# A minibinder interface on the copper chaperone CopZ

The target is CopZ, a copper chaperone from Bacteroidota, and the sequence used may be just one domain of it. The site spans a set of strands, bearing both hydrophobic and charged side chains, and the loops beside them. Every structure and binding effect described here is a computational prediction, not a measurement.

Target sequence: MIEVFKTNVENSKQAAALLYLLQDQLPSAEINFDLEDCDNILRVKGNYFCPSNIIQTLADYGFECSVLVQ

Starting binder, 91 residues: SEDEELARELEEMARILEEQMAELERMKEELVREGEVYPYPEGEELIVEGENPYLPAYYRYLVDQHTYLKEQLYAVLKPLREVRRRLEAQQ

Predicted structure:
């Protein structure tokens, strides 16, 4: 399972903090940011996860997040 | 222009990938409708073992193929979004 999100995460410090939180929630998932992408992409690949939980986690910390391909 | 032609090519590739992904989702939905898979609220799916000894491998194949196609779609959408931004900036 893979999902790709558009975000407004601006820098590597923000991304590292969010990555730590998301990795704790999804310990077996592959999670990475591509901040060089014009949409500040968050990519999550794993067995099972709920995209809404990821969106909510970013929202809880003040970041916009939505699925890139709906 | 070269950008307009590139955008059309990338859009066509995206449509093909989206169509293929939709077919895989329909095939997964059929397994749910047939009672071979149970969806969970957390997005986890349980494969019901029954008379088909190949069902777990078949389900994994569908999931893996969908994942692969979604990766390919993202690889197409990245340059498409860049080209569209260039075309908009020319206005």
């Amino acid at each position: 399972m893979i999902e790709v999100f558009k975000t407004n995460v601006e820098n590597s410090k923000q991304a590292a903090a969010l990555l730590y939180l998301l990795q704790d929630q999804l310990p077996s998932a592959e999670i990475n940011f591509d901040l060089e992408d014009c949409d500040n992409i968050l990519r999550v690949k794993g067995n099972y996860f709920c995209p809404s939980n990821i969106i909510q986690t970013l929202a809880d910390y003040g970041f916009e997040c939505s699925v890139l391909v709906q | 222009s070269e950008d307009e032609e590139l955008a059309r090519e990338l859009e066509e590739m995206a449509r093909i990938l989206e169509e293929q992904m939709a077919e895989l989702e329909r095939m997964k939905e059929e397994l749910v409708r047939e009672g071979e898979v149970y969806p969970y609220p957390e997005g986890e799916e349980l494969i019901v073992e029954g008379e088909n000894p190949y069902l777990p491998a078949y389900y994994r194949y569908l999931v893996d193929q969908h994942t692969y196609l979604k990766e390919q779609l993202y690889a197409v959408l990245k340059p498409l979004r860049e080209v569209r931004r260039r075309l908009e900036a020319q206005q």

The binder starts with helix 2 laid across the site. Its T67, K70 and E71 gather around the target's I2, Y74 rests on the target's V4 and L68, and K78, R81 and R85 pair with the target's D34, D37 and D39. In a binder loop, E44 touches the target's Y48. Each trial edits the current lead, the best design so far.

## Helix 1 and the middle of helix 2

The first trial is Q20K/E51D, in helix 1 and a loop, where neither original residue has a steady hold on the target. For this variant, we'd expect binding to be weaker than the current lead's. No reliable bound structure emerges, and the contacts offer no explanation.

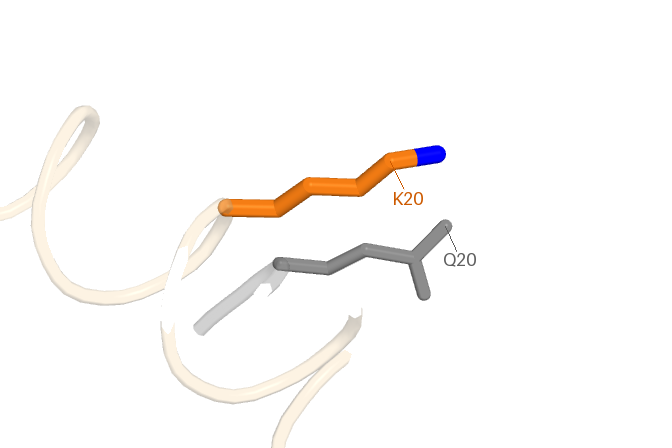
Binder edit Q20K, with the old side chain gray and the new one orange; target residues, blue in these close-ups, are too distant to appear here. Only one of the repeated predictions is pictured each time, with dashes for its possible hydrogen bonds; a bond that most other predictions lack is treated as absent in the text.

T67I/R81K alters two contact residues. T67 hydrogen-bonds to the target's M1 backbone and leans on I2, while R81 forms salt bridges with D37 and D39 and rests against L68. The pair is predicted to strongly disfavor binding, and the binder cannot be placed with confidence. Isoleucine lacks threonine's hydroxyl, and lysine lacks the broad guanidinium group suited to spanning carboxylates. Either loss could be responsible.

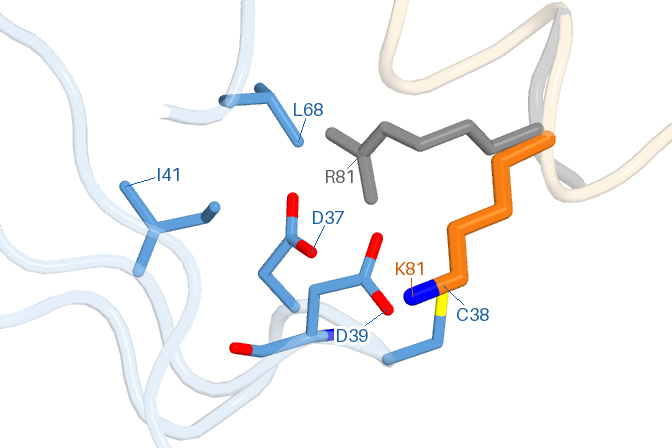
R81K, overlaid on the earlier pose, with target D37, C38, D39, I41 and L68.

In K70A/L77M, the original K70 lies against the target's I2 and pairs with its E3, while L77 has no lasting contact. Predicted affinity stands far below the current lead's, with no dependable pose. Alanine gives up both the charge and the long aliphatic stem, a likely cause, though L77M may contribute.

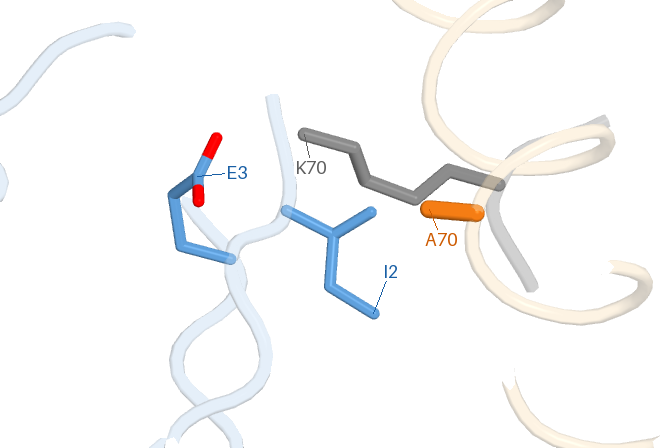
K70A with target I2 and E3.

I16E/E18Q changes two helix 1 residues that make no steady target contact. Adding these edits should make predicted binding tighter, and the variant becomes the current lead. E16 still has no partner, and Q18 only grazes the target's V69. So light a touch hardly explains the gain, and neither edit can be credited alone.

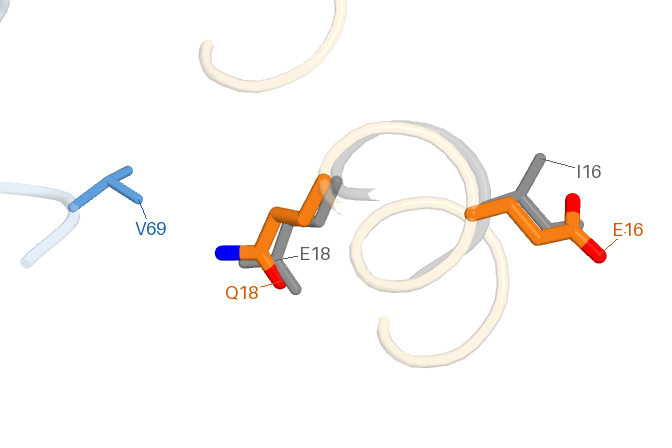
E18Q and I16E with target V69.

Next is E45Y/E71P. The binder's E45, in strand 2, has no regular partner, whereas E71 lies against the target's I2 and K45 and forms salt bridges with R43 and K45. We'd expect much weaker binding than the current lead's, and the pose becomes uncertain. Proline removes the acid facing those basic residues and probably distorts helix 2 as well.

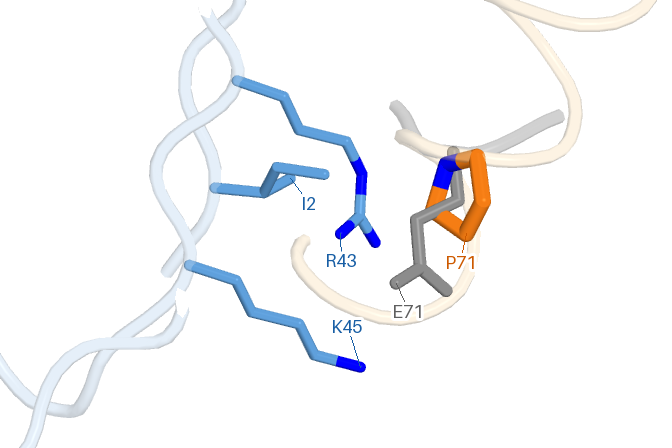
E71P, overlaid on the earlier pose, with target I2, R43 and K45.

## The hydrophobic patch and its flanks

D3E/Y74F edits the binder's D3, which sits in helix 1 without a steady contact, and Y74, which covers the target's V4, I41 and L68. The pair is predicted to favor binding, and both edits are carried forward. F74 keeps V4 and L68 and trades I41 for V69, while the binder's E3 stays unengaged. A ring without a hydroxyl plausibly suits this nonpolar patch better, although the edits are not tested separately.

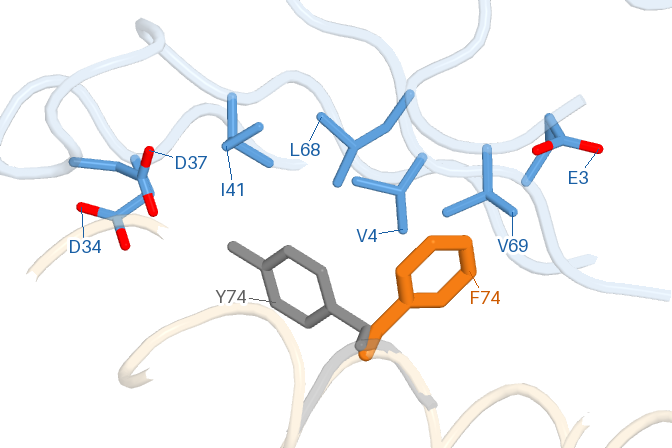
Y74F with target E3, V4, D34, D37, I41, L68 and V69.

E42D/R85W touches opposite ends of the interface. E42, in strand 1, brushes the target's Y48, and R85 lies against C38 while pairing with D39. Computed affinity falls far below the current lead's. Neither new residue holds a contact, so the lost salt bridge and the shorter acid are both possible causes.

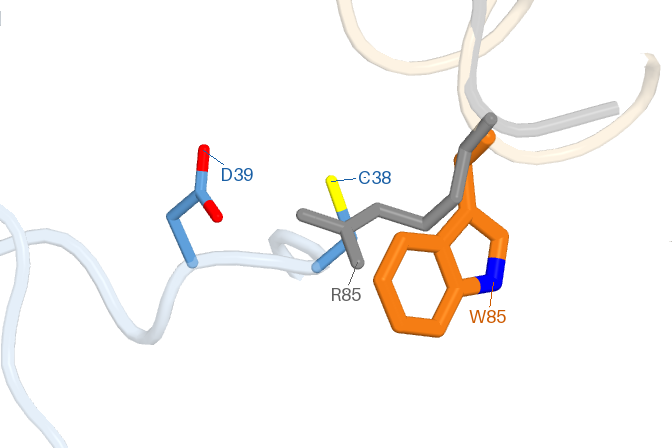
R85W with target C38 and D39.

Q18H/G43A replaces two residues at the margins: Q18 skims the target's V69, and G43, in a loop, skims Y48. Adding these edits should weaken predicted binding. H18 gains a hydrogen bond to the target's Q70 backbone and the binder's L77 reaches Q70, but F74 loses V69 and A43 has no steady contact. The peripheral gains may not repay poorer packing at the center, or the loop may need glycine's flexibility.

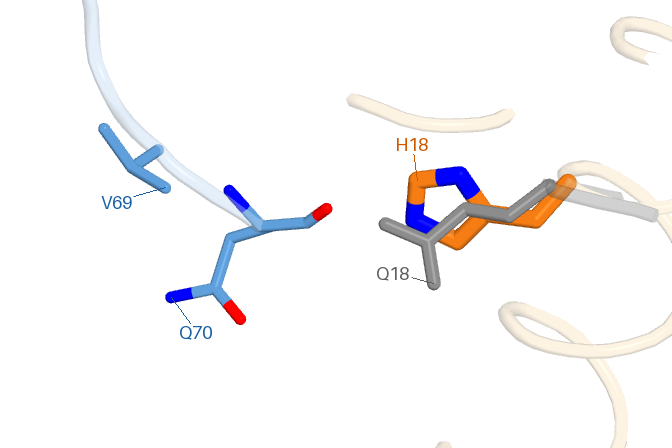
Q18H with target V69 and Q70.

F74H/R85E changes the ring on the target's V4, L68 and V69, along with the arginine at C38 and D39. We'd expect binding to be far weaker than the current lead's, and no convincing complex forms in the model. Histidine brings polarity to a hydrophobic patch and glutamate faces a like charge, so both probably hurt.

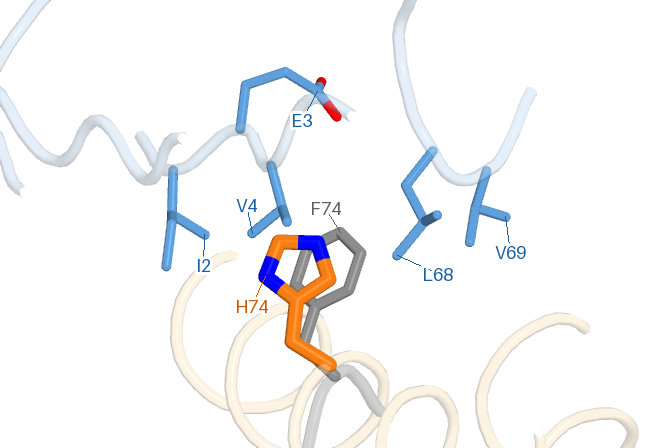
F74H, overlaid on the earlier pose, with target I2, E3, V4, L68 and V69.

E71A/K78P replaces E71, which meets the target's I2, R43 and K45, and K78, which pairs with D34 and D37. The combination is predicted to disfavor binding heavily and leaves the pose unresolved. Both sets of salt bridges are removed, and a proline within helix 2 probably adds to the damage.

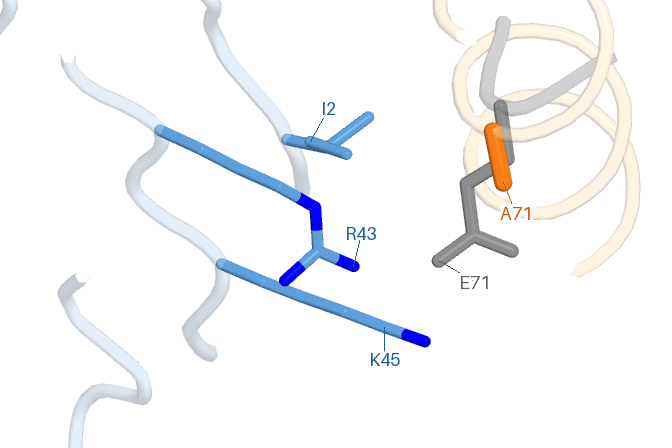
E71A, overlaid on the earlier pose, with target I2, R43 and K45.

## Strand 1 and the face of helix 2

P41F/R85W combines an edit at the binder's P41, in light contact with the target's Y48, with one at R85, the partner of C38 and D39. Predicted affinity stands about level with the current lead's, which is retained. W85 again finds no partner, but F41 spreads over the target's M1, Y48, F49 and C50. The binder's E44 gains S28 and N47, and its D64 hydrogen-bonds to Y48. Meanwhile T67 lets go of the target's M1 and I2, and K70 loses a hydrogen bond to the I2 backbone. Gains and losses appear to cancel, so R85 can be spared in at least this setting.

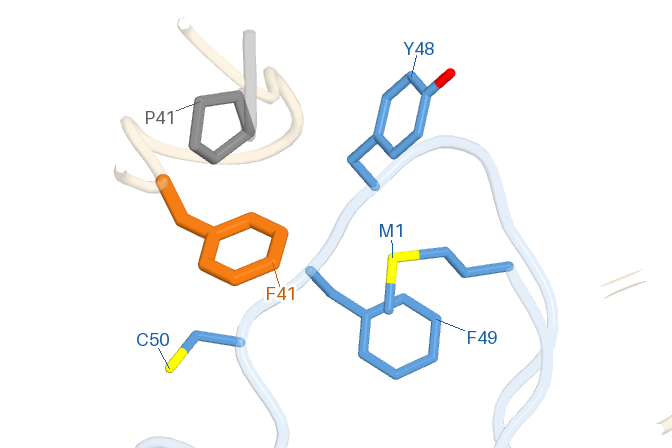
P41F with target M1, Y48, F49 and C50.

E42Q/F74N neutralizes the acid that brushes the target's Y48 and replaces the ring on V4, L68 and V69. Adding these edits should make predicted binding much weaker, and no trustworthy pose is found. Asparagine, small and polar, is the likelier cause, since it would cover that patch poorly.

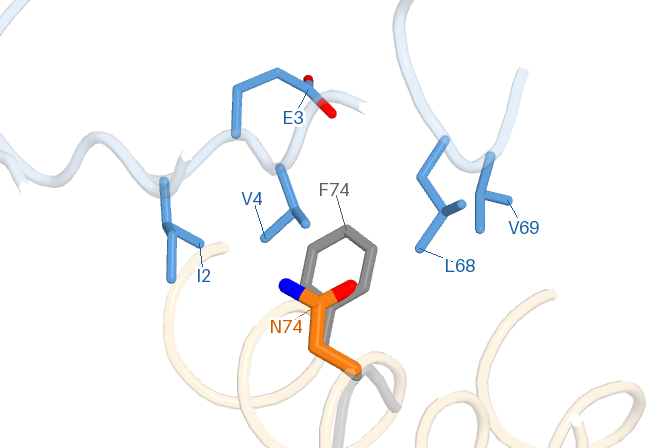
F74N, overlaid on the earlier pose, with target I2, E3, V4, L68 and V69.

F74N/R81Y joins the same ring replacement to an edit of R81, which engages the target's D37, D39 and L68. We'd expect far weaker binding than the current lead's, again without a settled pose. Tyrosine cannot form arginine's salt bridges, but with N74 present its own cost is unknown.

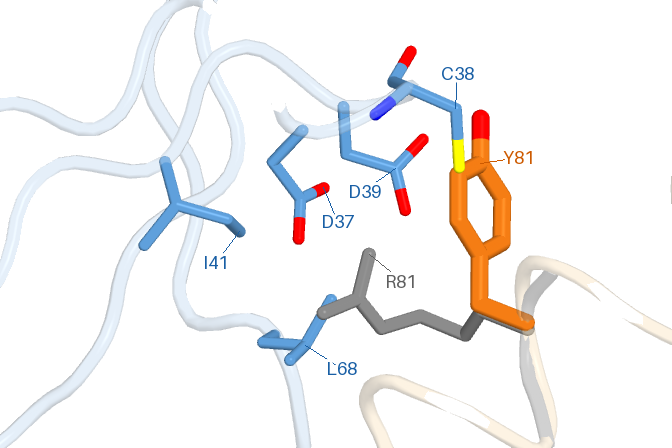
R81Y, overlaid on the earlier pose, with target D37, C38, D39, I41 and L68.

F74K/R81K puts lysine at those two positions, which both contact the target's L68. In the model this strongly disfavors binding, and the binder's placement is uncertain. K74 would bring a charge onto nonpolar residues, while K81 may keep arginine's charge without matching its geometry.

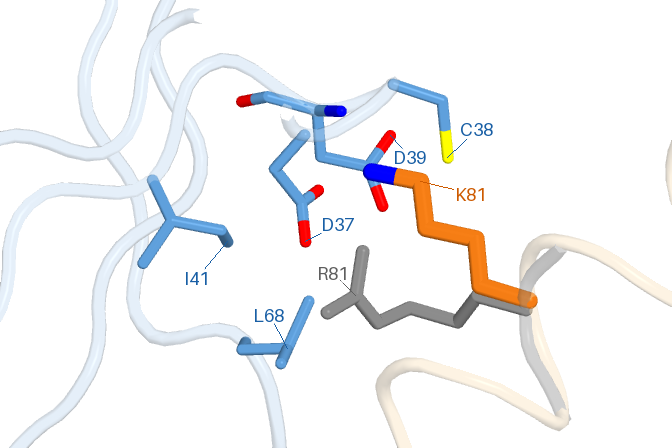
R81K, overlaid on the earlier pose, with target D37, C38, D39, I41 and L68.

P41M/L77W enlarges two residues that only graze the target, P41 at Y48 and L77 at V69. Predicted affinity stands below the current lead's. M41 reaches the target's Y48, F49 and C50, and W77 covers L68 and V69. The binder's E44, E45 and K70 also gain contacts with S28, N47 and E3, respectively. Yet T67's hold on M1 and I2 and K70's hydrogen bond to I2 disappear, just as in the P41F variant. Bulk at position 41 may pull the binder off the target's N-terminal strand.

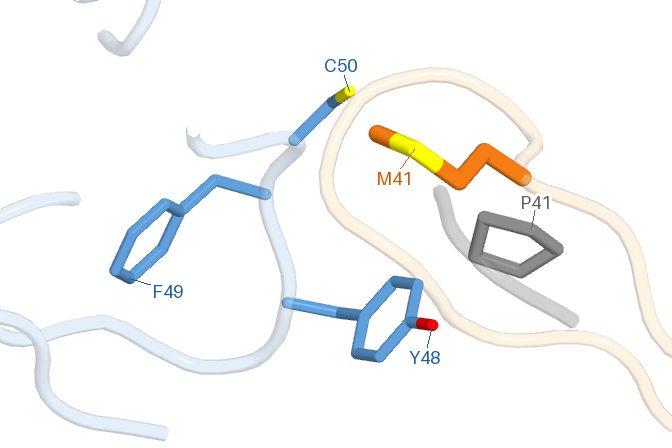
P41M with target Y48, F49 and C50.

F74L/R85E swaps the ring on the target's V4, L68 and V69 for an aliphatic side chain and reverses the charge facing D39. Adding the pair should greatly weaken predicted binding, and it yields no credible pose. Leucine may be too small for the patch, but repulsion between E85 and the target's D39 could also account for the result.

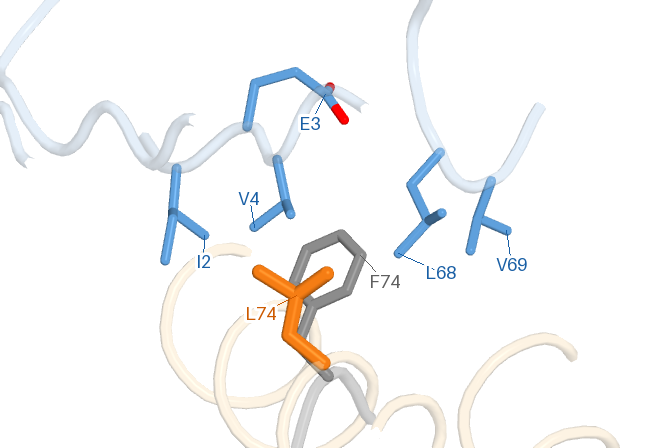
F74L, overlaid on the earlier pose, with target I2, E3, V4, L68 and V69.

E42D/L77V shortens two residues in glancing contact, E42 with the target's Y48 and L77 with V69. We'd expect binding to be weaker than the current lead's. V77 and the binder's L73 now press on V69, but D42 loses Y48, and E71 no longer packs against the target's K45. Both variants carrying E42D fall behind, which casts suspicion on that edit without isolating it. Valine also suits a helix less well than leucine.

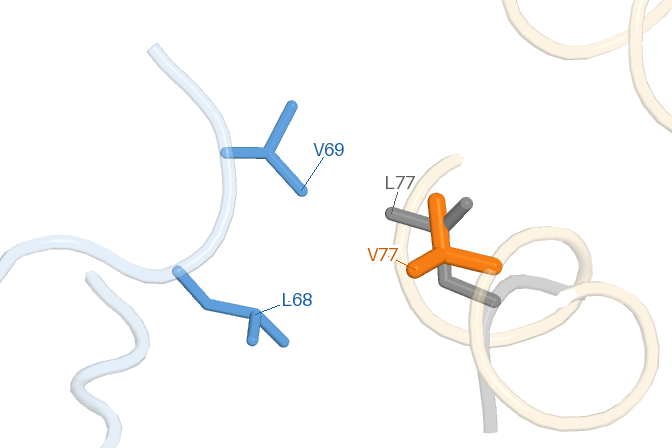
L77V with target L68 and V69.

L17I/P39V edits helix 1 and strand 1 at positions with no steady target contact. The pair is predicted to favor binding strongly, and the variant becomes the current lead. Neither new residue engages the target, but the binder's E44 now packs against P27 and S28 and hydrogen-bonds to the A29 backbone. Valine suits a strand better than proline and may reposition the following loop, though L17I could share the credit.

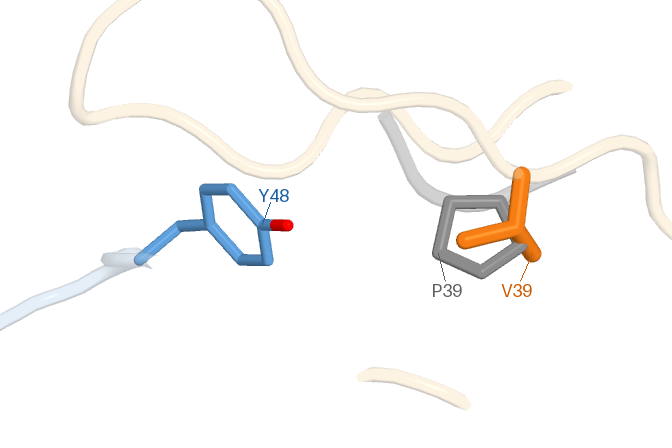
P39V with target Y48.

## The whole interface

The best design overall carries D3E, I16E, L17I, E18Q, P39V and Y74F. It has a confidently modelled interface and is predicted to bind far better than the starting design.

Final binder: SEEEELARELEEMAREIQEQMAELERMKEELVREGEVYVYPEGEELIVEGENPYLPAYYRYLVDQHTYLKEQLFAVLKPLREVRRRLEAQQ

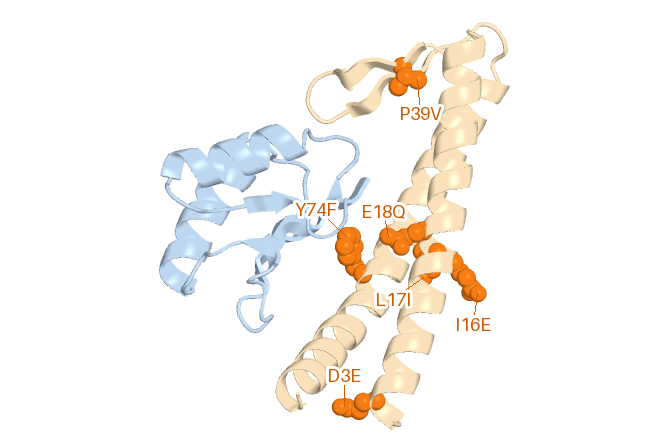
The final complex, with the target pale blue, the binder pale orange and the side chains that differ from the start as orange spheres.

## What CopZ wants from a binder

The predictions favor an unbroken helix with a hydrophobic center and matched charges on either side. Phenylalanine at binder position 74, supported by L77, covers the target's V4, L68 and V69. On one side, T67 and K70 hydrogen-bond to the target's N-terminal backbone, K70 pairs with E3, and the acidic E71 meets R43 and K45. On the other, the basic K78, R81 and R85 face the target's D34, D37 and D39, with arginine apparently preferred at 81 and R85 dispensable in one setting.

They also favor a second contact area. The binder's E44 packs and hydrogen-bonds along the target's loop from L26 to A29, while its P41, E45 and L46 meet N47 and Y48. Residues that make no contact themselves, such as V39 and I17, may help hold this area in place.

Because every edit comes paired with another, the cautions are inferences. The predictions argue against proline in helix 2, polar or smaller residues at 74, an acid at 85, and removing the charges at 70 and 71. Bulk at 41 adds contacts but no predicted advantage, apparently at the expense of the grip on the target's M1 and I2.